The starting design is a 68-residue minibinder aimed at an SCP2 domain-containing protein from Actinomycetes.

Target sequence, possibly one domain of the protein: MTTPVLSPEWMQTYGELWNNTEATRQGLKKLSMVIEYRLAEDESRAGQIQVVLGEVVRAGAPADGVKPEFVLTANTDTWQRLGLGELPAAKAMVTREVKFRGPMAVAMANLPSLEAAMKMMGQIDGTDWSV

Starting binder: EEEEEDDDDFFDFSKSPAVDKIFESFQKRKDYYLEKNGPNSEASKKISVRLFKIFARELRKAEREAAA

The two are predicted to dock like this:
Amino acid sequence: MTTPVLSPEWMQTYGELWNNTEATRQGLKKLSMVIEYRLAEDESRAGQIQVVLGEVVRAGAPADGVKPEFVLTANTDTWQRLGLGELPAAKAMVTREVKFRGPMAVAMANLPSLEAAMKMMGQIDGTDWSV
Amino acid sequence: EEEEEDDDDFFDFSKSPAVDKIFESFQKRKDYYLEKNGPNSEASKKISVRLFKIFARELRKAEREAAA
Repeated sequence: MTTPVLSPEWMQTYGELWNNTEATRQGLKKLSMVIEYRLAEDESRAGQIQVVLGEVVRAGAPADGVKPEFVLTANTDTWQRLGLGELPAAKAMVTREVKFRGPMAVAMANLPSLEAAMKMMGQIDGTDWSV
Repeated sequence: EEEEEDDDDFFDFSKSPAVDKIFESFQKRKDYYLEKNGPNSEASKKISVRLFKIFARELRKAEREAAA
């Protein structure tokens, strides 16, 4: 049984992993934000997390009426390479393999947490990377 | 402004050796300061932003030179 990447069930697992990962939960403990991840092949395939002082308190489909502070869009191959640690996040953003909307300075100030968040995508068993 | 221009990856500059070299310089400097000061310190956060701006500027320069 596989779970489509960025699906609501997948995002719930992602949020649980985030909350058990020091680099994200503790690294971002001063920040509260809504982060949305999208597939470039089909942007309706999107997942969202709400982070409150470093902790994911909601994970799933984009919530009605909620505007994310950060939107990251990439094709499924790019998300997979980020998750496997094969593509550094800062490189991906500057080369535009990840299209980023939001405060870039905040992302780069917290780069270890961003890298950990990307690698978590490769830590979820049974991920279906197909679009 | 420049992020709007070249989403067309016909040449795929992102895989060129120049990008890798510029990124490696950024990564080594960043890792040094994150290890020295801790990854979550205010000093590390500030230097990471500064180093990224330098990296992005150098990469855009190299991209323009490769496209010339």

The binder lays its second and third helices against a mostly helical, largely nonpolar patch. Its Phe23, Phe26, Val49, Phe52 and Phe55 cover a surface that includes the target's Ala90, Val94, Met108 and Leu111, while its Asp20 forms a salt bridge with the target's Lys91. All structures and binding effects here come from computer prediction, and none is measured in a laboratory. Each variant makes substitutions in the binder and is compared with the running best, initially the starting design.

## Positions 49 and 63

What follows from changing valine 49 to isoleucine and glutamate 63 to serine?

Prediction: The pair is expected to hurt. Val49 sits against the target's Ala105, Met108 and Ala109, while Glu63 only grazes the target's Arg96. The variant has no reliable placement. Isoleucine may be too large beside those alanines, though the serine could also contribute.

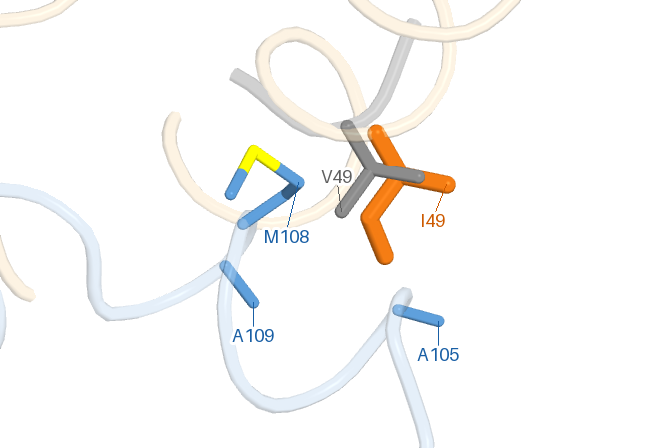
Valine 49 to isoleucine near the target's Ala105, Met108 and Ala109, with the old side chain gray, the new one orange and target residues blue. Only one of the repeated predictions is pictured each time, with dashes for its possible hydrogen bonds; some don't hold up in repeat predictions, and the text doesn't count them.

## Positions 11 and 59

How does the binder fare with phenylalanine 11 to leucine and leucine 59 to methionine?

Prediction: Predicted binding is improved. Position 11, in the first helix, makes no lasting target contact either way. Met59 keeps leucine's contact with the target's Val94, and the binder's Phe55 now also reaches the target's Ala90. Flexible methionine may let the third helix settle better, though neither substitution is tested alone. Both enter the running best.

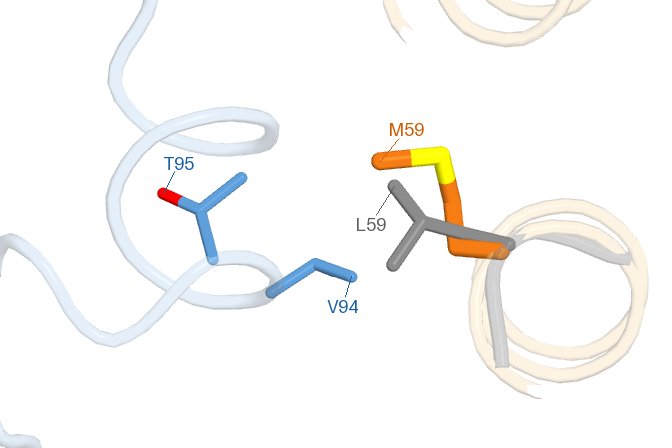
Leucine 59 to methionine near the target's Val94 and Thr95.

## Positions 20 and 26

What about aspartate 20 to alanine with phenylalanine 26 to leucine?

Prediction: Predicted affinity decreases sharply, leaving no dependable bound structure. Alanine cannot make Asp20's salt bridge to the target's Lys91, and leucine offers less surface than the ring lying on the target's Ala90 and Leu111. Either loss from the second helix could be responsible.

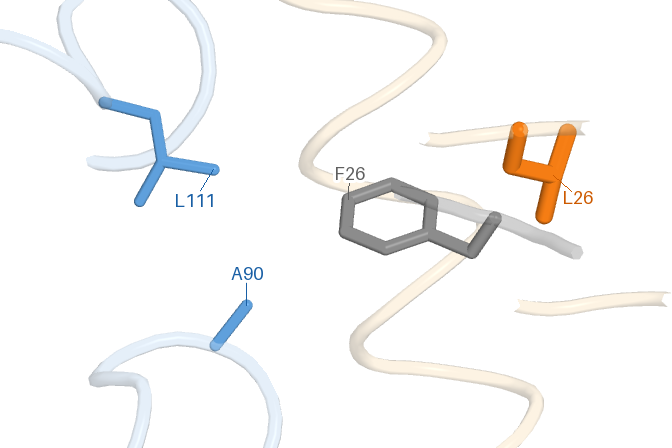
Phenylalanine 26 to leucine, overlaid on the earlier pose, near the target's Ala90 and Leu111.

## Positions 23 and 45

What happens with phenylalanine 23 to valine and lysine 45 to arginine?

Prediction: These substitutions are expected to hurt badly. Phe23 rests on the target's Pro88 and Lys91, and Lys45 on the target's Ala109; the variant cannot be placed with confidence. Arginine preserves the charge, so suspicion falls more on valine, which is much shorter than phenylalanine and less suited to a helix.

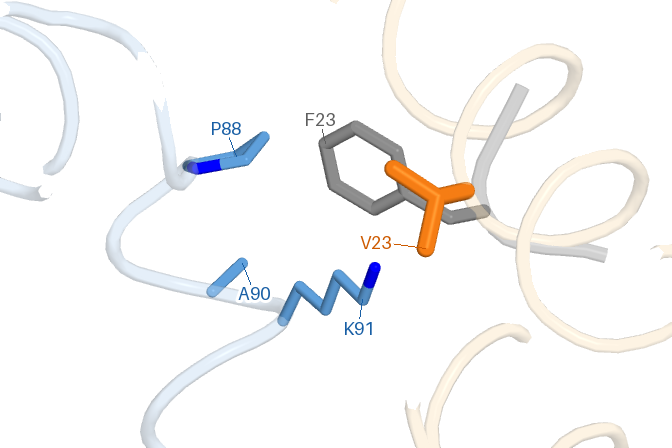
Phenylalanine 23 to valine near the target's Pro88, Ala90 and Lys91.

## Positions 30 and 52

How do lysine 30 to tyrosine and phenylalanine 52 to methionine affect binding?

Prediction: Predicted binding is greatly reduced, and the binder's position becomes uncertain. Lys30 lies against the target's Leu111, while Phe52 occupies the middle of the patch among the target's Ala90, Val94, Met104 and Met108. Methionine may fill that space less well than a flat ring, or tyrosine may crowd the neighboring surface.

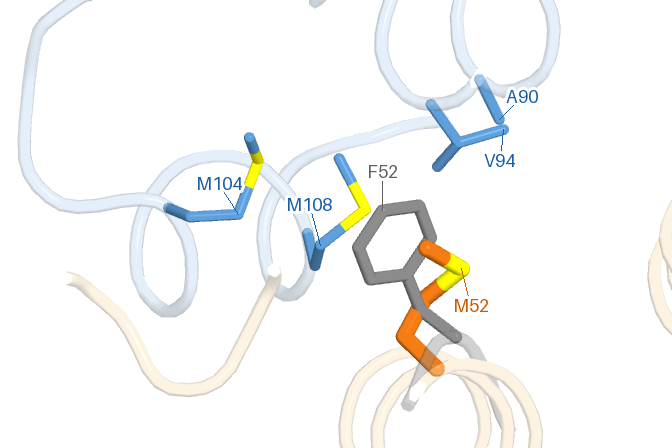
Phenylalanine 52 to methionine near the target's Ala90, Val94, Met104 and Met108.

## Positions 34 and 52

What comes of leucine 34 to aspartate with phenylalanine 52 to leucine?

Prediction: Modelled affinity decreases steeply, with no convincing complex. Aspartate brings a charge where Leu34 meets the target's nonpolar Pro112. Leucine at 52 stays hydrophobic but probably cannot span the same gap between the target's Val94 and Met108.

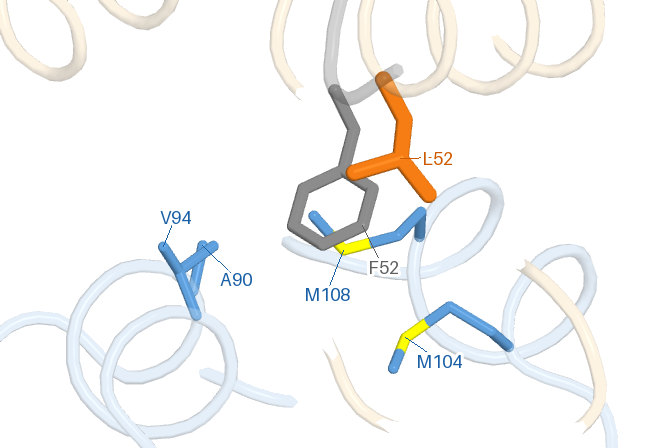
Phenylalanine 52 to leucine near the target's Ala90, Val94, Met104 and Met108.

## Positions 44 and 55

What is the effect of serine 44 to alanine and phenylalanine 55 to leucine?

Prediction: Together they are expected to hurt considerably. Ser44 has no persistent target contact, whereas Phe55 touches the target's Ala90, Lys91 and Val94. The variant yields no trustworthy arrangement, so its contacts cannot show which substitution matters.

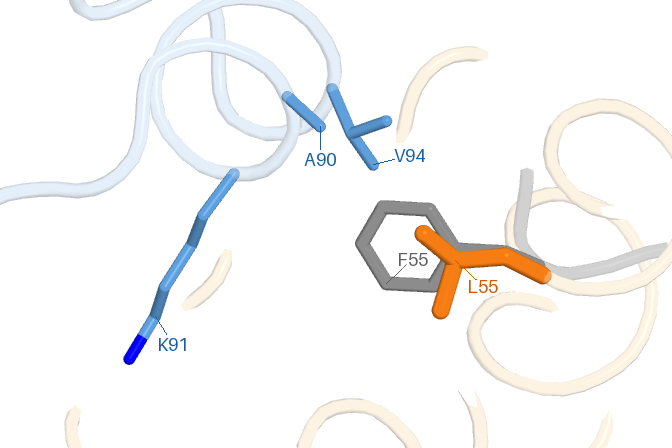
Phenylalanine 55 to leucine near the target's Ala90, Lys91 and Val94.

## Positions 23 and 52

Where do phenylalanine 23 to histidine and phenylalanine 52 to glutamine lead?

Prediction: Predicted binding is severely reduced, without a reliable pose. Both substitutions put polar groups where phenyl rings meet the target, at its Pro88 and Lys91 and around its Met104 and Met108. Burying such groups without hydrogen-bond partners is costly, a plausible explanation here.

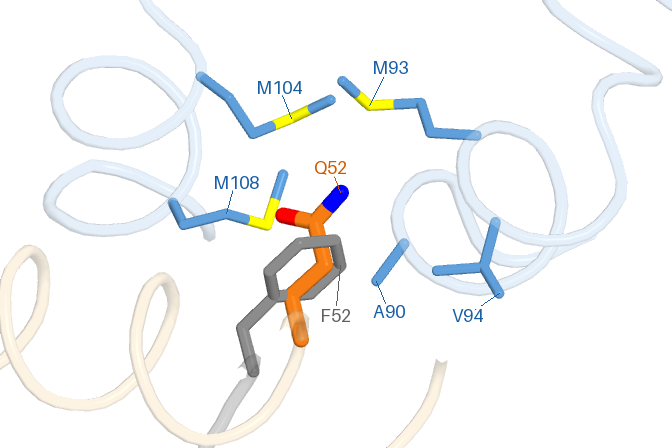
Phenylalanine 52 to glutamine, overlaid on the earlier pose, near the target's Ala90, Val94, Met104 and Met108.

## Positions 20 and 55

What if the substitutions are aspartate 20 to arginine and phenylalanine 55 to serine?

Prediction: Computed affinity decreases markedly, and no clear binding arrangement emerges. Arginine replaces the partner of the target's Lys91 with a like charge, which probably repels it. Small, polar serine would also leave the target's Val94 less covered.

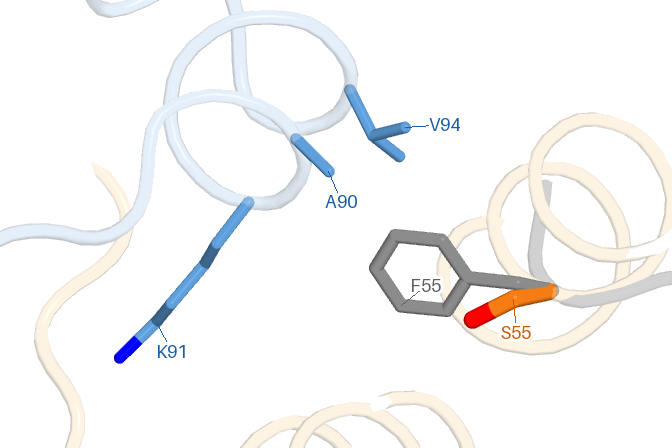
Phenylalanine 55 to serine, overlaid on the earlier pose, near the target's Ala90, Lys91 and Val94.

## Positions 19 and 39

How does valine 19 to isoleucine play out alongside proline 39 to glutamine?

Prediction: The combination is expected to hurt. Val19 rests against the target's Lys91, but isoleucine only brushes it. Gln39 keeps proline's contact with the target's Pro112, although losing the rigid ring may loosen the binder's loop.

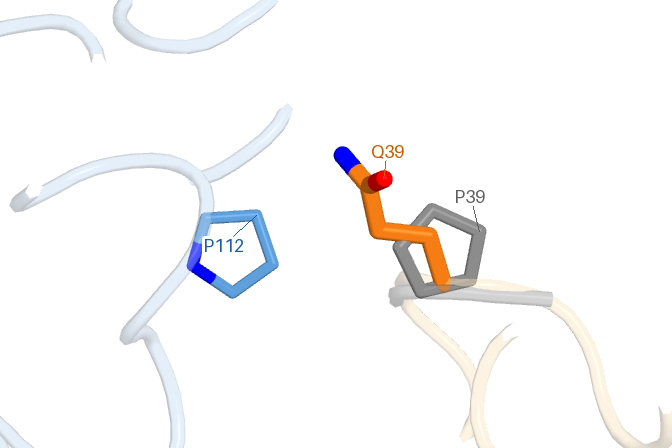
Proline 39 to glutamine near the target's Pro112.

## Positions 20 and 34

What do aspartate 20 to glutamate and leucine 34 to isoleucine do?

Prediction: Predicted binding is reduced. Glu20 retains the salt bridge to the target's Lys91, Ile34 still meets the target's Pro112, and the binder's Ser14 gains a backbone hydrogen bond to that lysine. These contacts do not explain the decline.

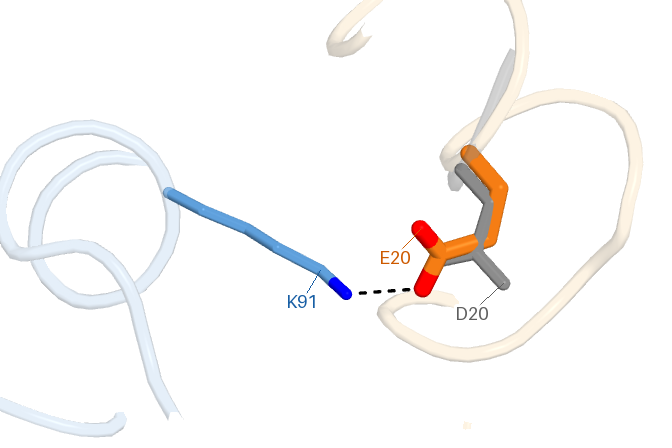
Aspartate 20 to glutamate near the target's Lys91.

## Positions 5 and 55

What results from glutamate 5 to aspartate with phenylalanine 55 to leucine?

Prediction: Predicted affinity increases, and the running best takes on both substitutions. Position 5 has no stable target contact before or after. Leu55 keeps the target's Val94 but gives up its Ala90 and Lys91, while the binder's Phe23 gains Ala90, perhaps using the freed room. The same leucine fares much worse when paired with Ala44, so its effect cannot be judged apart from its partner, and the contacts do not explain the difference.

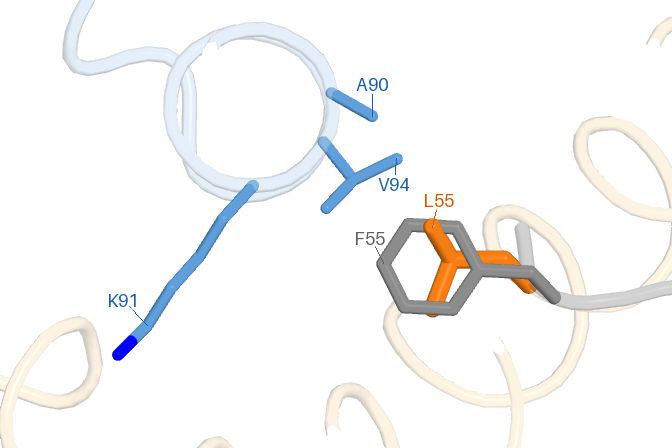
Phenylalanine 55 to leucine near the target's Ala90, Lys91 and Val94.

## Positions 52 and 60

How does the design respond to phenylalanine 52 to isoleucine and arginine 60 to aspartate?

Prediction: The pair is expected to hurt greatly, and the modelled placement is unreliable. Branched isoleucine probably cannot match the ring's fit against the target's Val94, Met104 and Met108. Arg60 only skims the target's Arg96, but reversing its charge could disturb the binder's own helix.

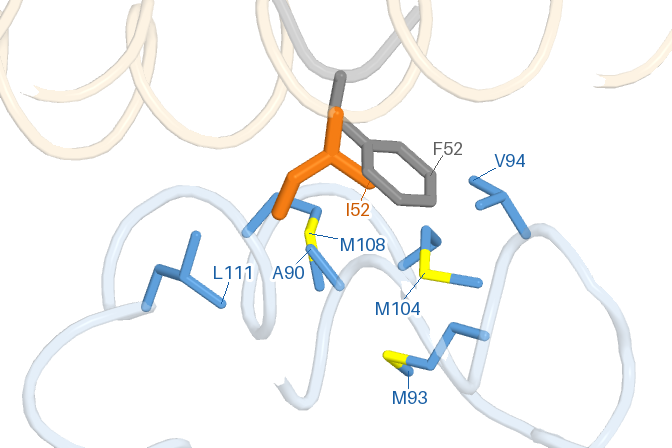
Phenylalanine 52 to isoleucine, overlaid on the earlier pose, near the target's Ala90, Val94, Met104 and Met108.

## Positions 40 and 48

What about asparagine 40 to tyrosine with serine 48 to threonine?

Prediction: Predicted binding is improved. In the binder's loop, Asn40 just brushes the target's Gly27, whereas tyrosine lies across its Ala23, Gln26 and Gly27. Glycine has no side chain, leaving room for a broad ring. In the third helix, Ser48 grazes the target's Met108, while threonine, with an added methyl group, rests on the target's Leu111. Either new contact may contribute, and both substitutions are carried forward.

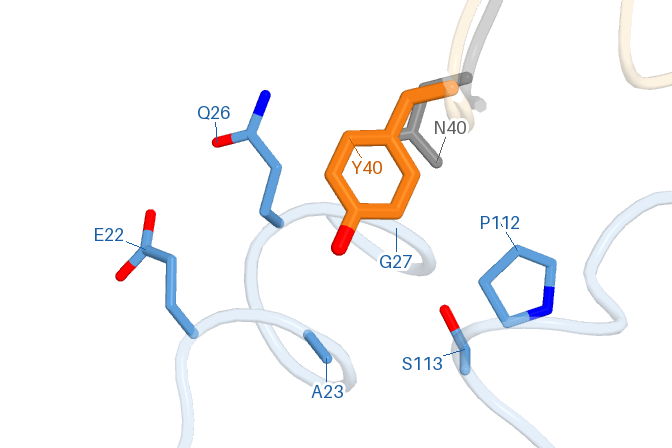
Asparagine 40 to tyrosine near the target's Ala23, Gln26, Gly27 and Pro112.

## Positions 52 and 55

What follows from phenylalanine 52 to tyrosine and leucine 55 to valine?

Prediction: Predicted affinity decreases dramatically, with no credible pose. Tyrosine keeps the ring but may push a hydroxyl into the nonpolar space by the target's Met104 and Met108. Valine may also be too short to maintain Leu55's contact with the target's Val94.

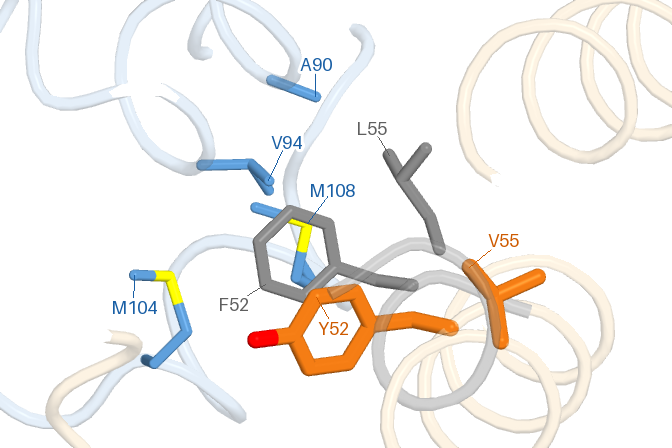
Phenylalanine 52 to tyrosine and leucine 55 to valine near the target's Ala90, Val94, Met104 and Met108.

## Positions 10 and 16

What is the effect of phenylalanine 10 to glutamate and serine 16 to threonine?

Prediction: Predicted binding is essentially unchanged, so the running best stays. These positions, in the first helix and the following loop, hold no lasting target contact before or after, which probably explains their tolerance.

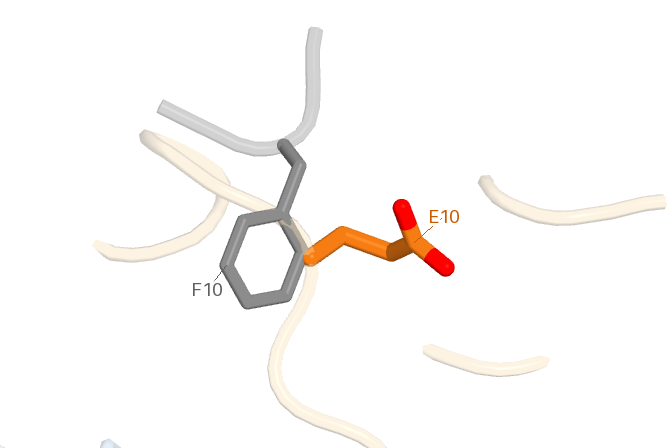
Phenylalanine 10 to glutamate, with no target residue near enough to draw.

## Positions 7 and 10

And aspartate 7 to leucine with phenylalanine 10 to glutamate?

Prediction: Computed affinity stays about level, and neither substitution is kept. Neither first-helix position engages the target steadily in either form. Elsewhere, the binder's Leu34 loses touch with the target's Pro112, at no evident net cost.

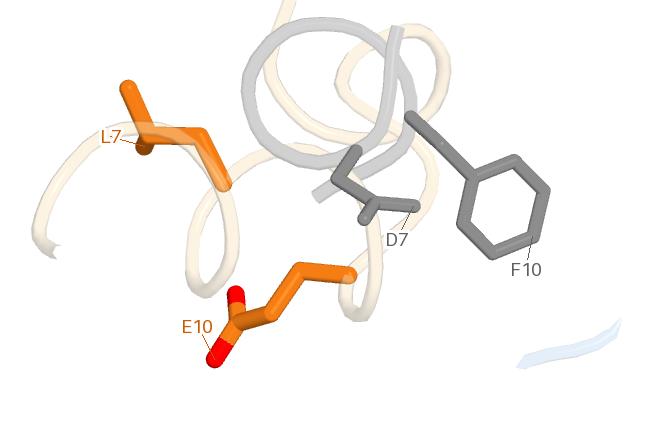
Aspartate 7 to leucine and phenylalanine 10 to glutamate, with the old binder overlaid on the new pose and no target residue near enough to draw.

## Positions 39 and 55

What happens with proline 39 to lysine and leucine 55 to lysine?

Prediction: These substitutions are expected to hurt severely, leaving the complex poorly defined. Charged side chains replace nonpolar ones that rest on the target's Pro112 and Val94, respectively. Lys55 would also lie near the target's Lys91, where repulsion could add to the cost.

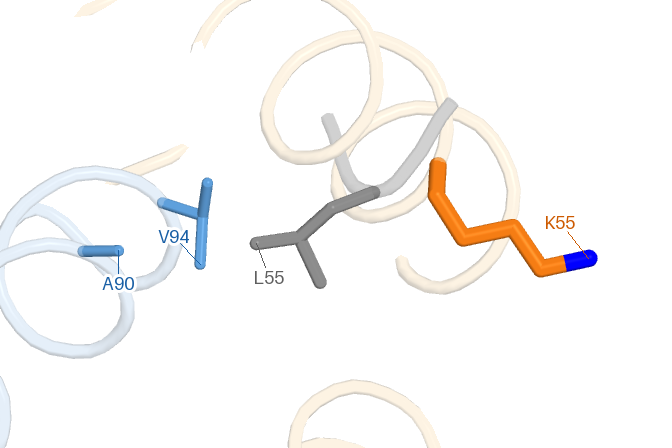
Leucine 55 to lysine, overlaid on the earlier pose, near the target's Ala90 and Val94.

## Positions 59 and 63

How do methionine 59 to arginine and glutamate 63 to aspartate turn out?

Prediction: Predicted binding is strongly reduced. Arg59 loses methionine's contact with the target's Val94, and the binder's Ser14 comes away from the target's Thr95. Position 63 has no steady contact either way, making a charge beside the hydrophobic valine the likelier cause.

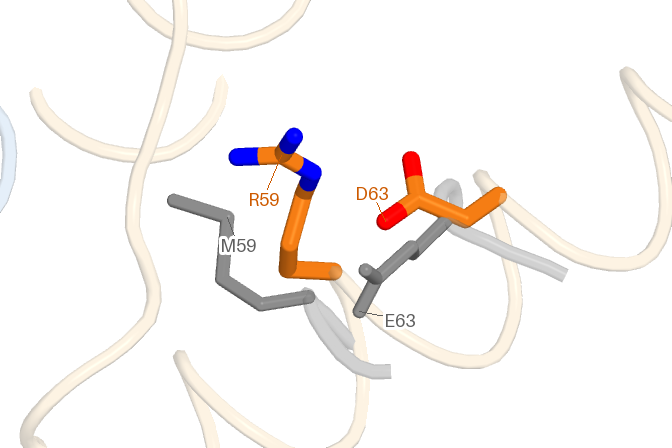
Methionine 59 to arginine and glutamate 63 to aspartate, with the old binder overlaid on the new pose and no target residue near enough to draw.

## The overall best

The best design carries Asp5, Leu11, Tyr40, Thr48, Leu55 and Met59. Its predicted binding is greatly improved over the start, and its interface is modelled with confidence.

Final binder: EEEEDDDDDFLDFSKSPAVDKIFESFQKRKDYYLEKNGPYSEASKKITVRLFKILAREMRKAEREAAA

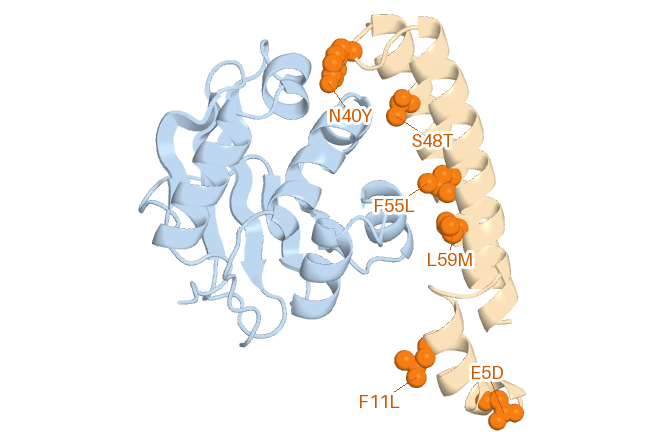
The whole final complex, with the target pale blue, the binder pale orange and side chains that differ from the start as orange spheres.

## What this target wants

The predictions favor a closely fitted hydrophobic core, though paired substitutions leave individual effects uncertain. At its center is the binder's Phe52, against the target's Ala90, Val94, Met104 and Met108. Every variant replacing it, even with tyrosine, is predicted to bind far worse. Around it, the predictions favor the binder's Phe23 and Phe26 beside the target's Ala90, a compact Val49 against the target's Ala105 and Ala109, and nonpolar Leu55 and Met59 over the target's Val94.

At the edges, they favor the binder's Asp20 opposite the target's Lys91, Leu34 and Pro39 against the target's Pro112, Tyr40 over the target's Gly27, and Thr48 against the target's Leu111. The binder's first helix appears more tolerant of change. They disfavor shrinking the rings at binder positions 23, 26 and 52, putting charged or strongly polar side chains in the core, and removing the negative charge that faces the target's Lys91.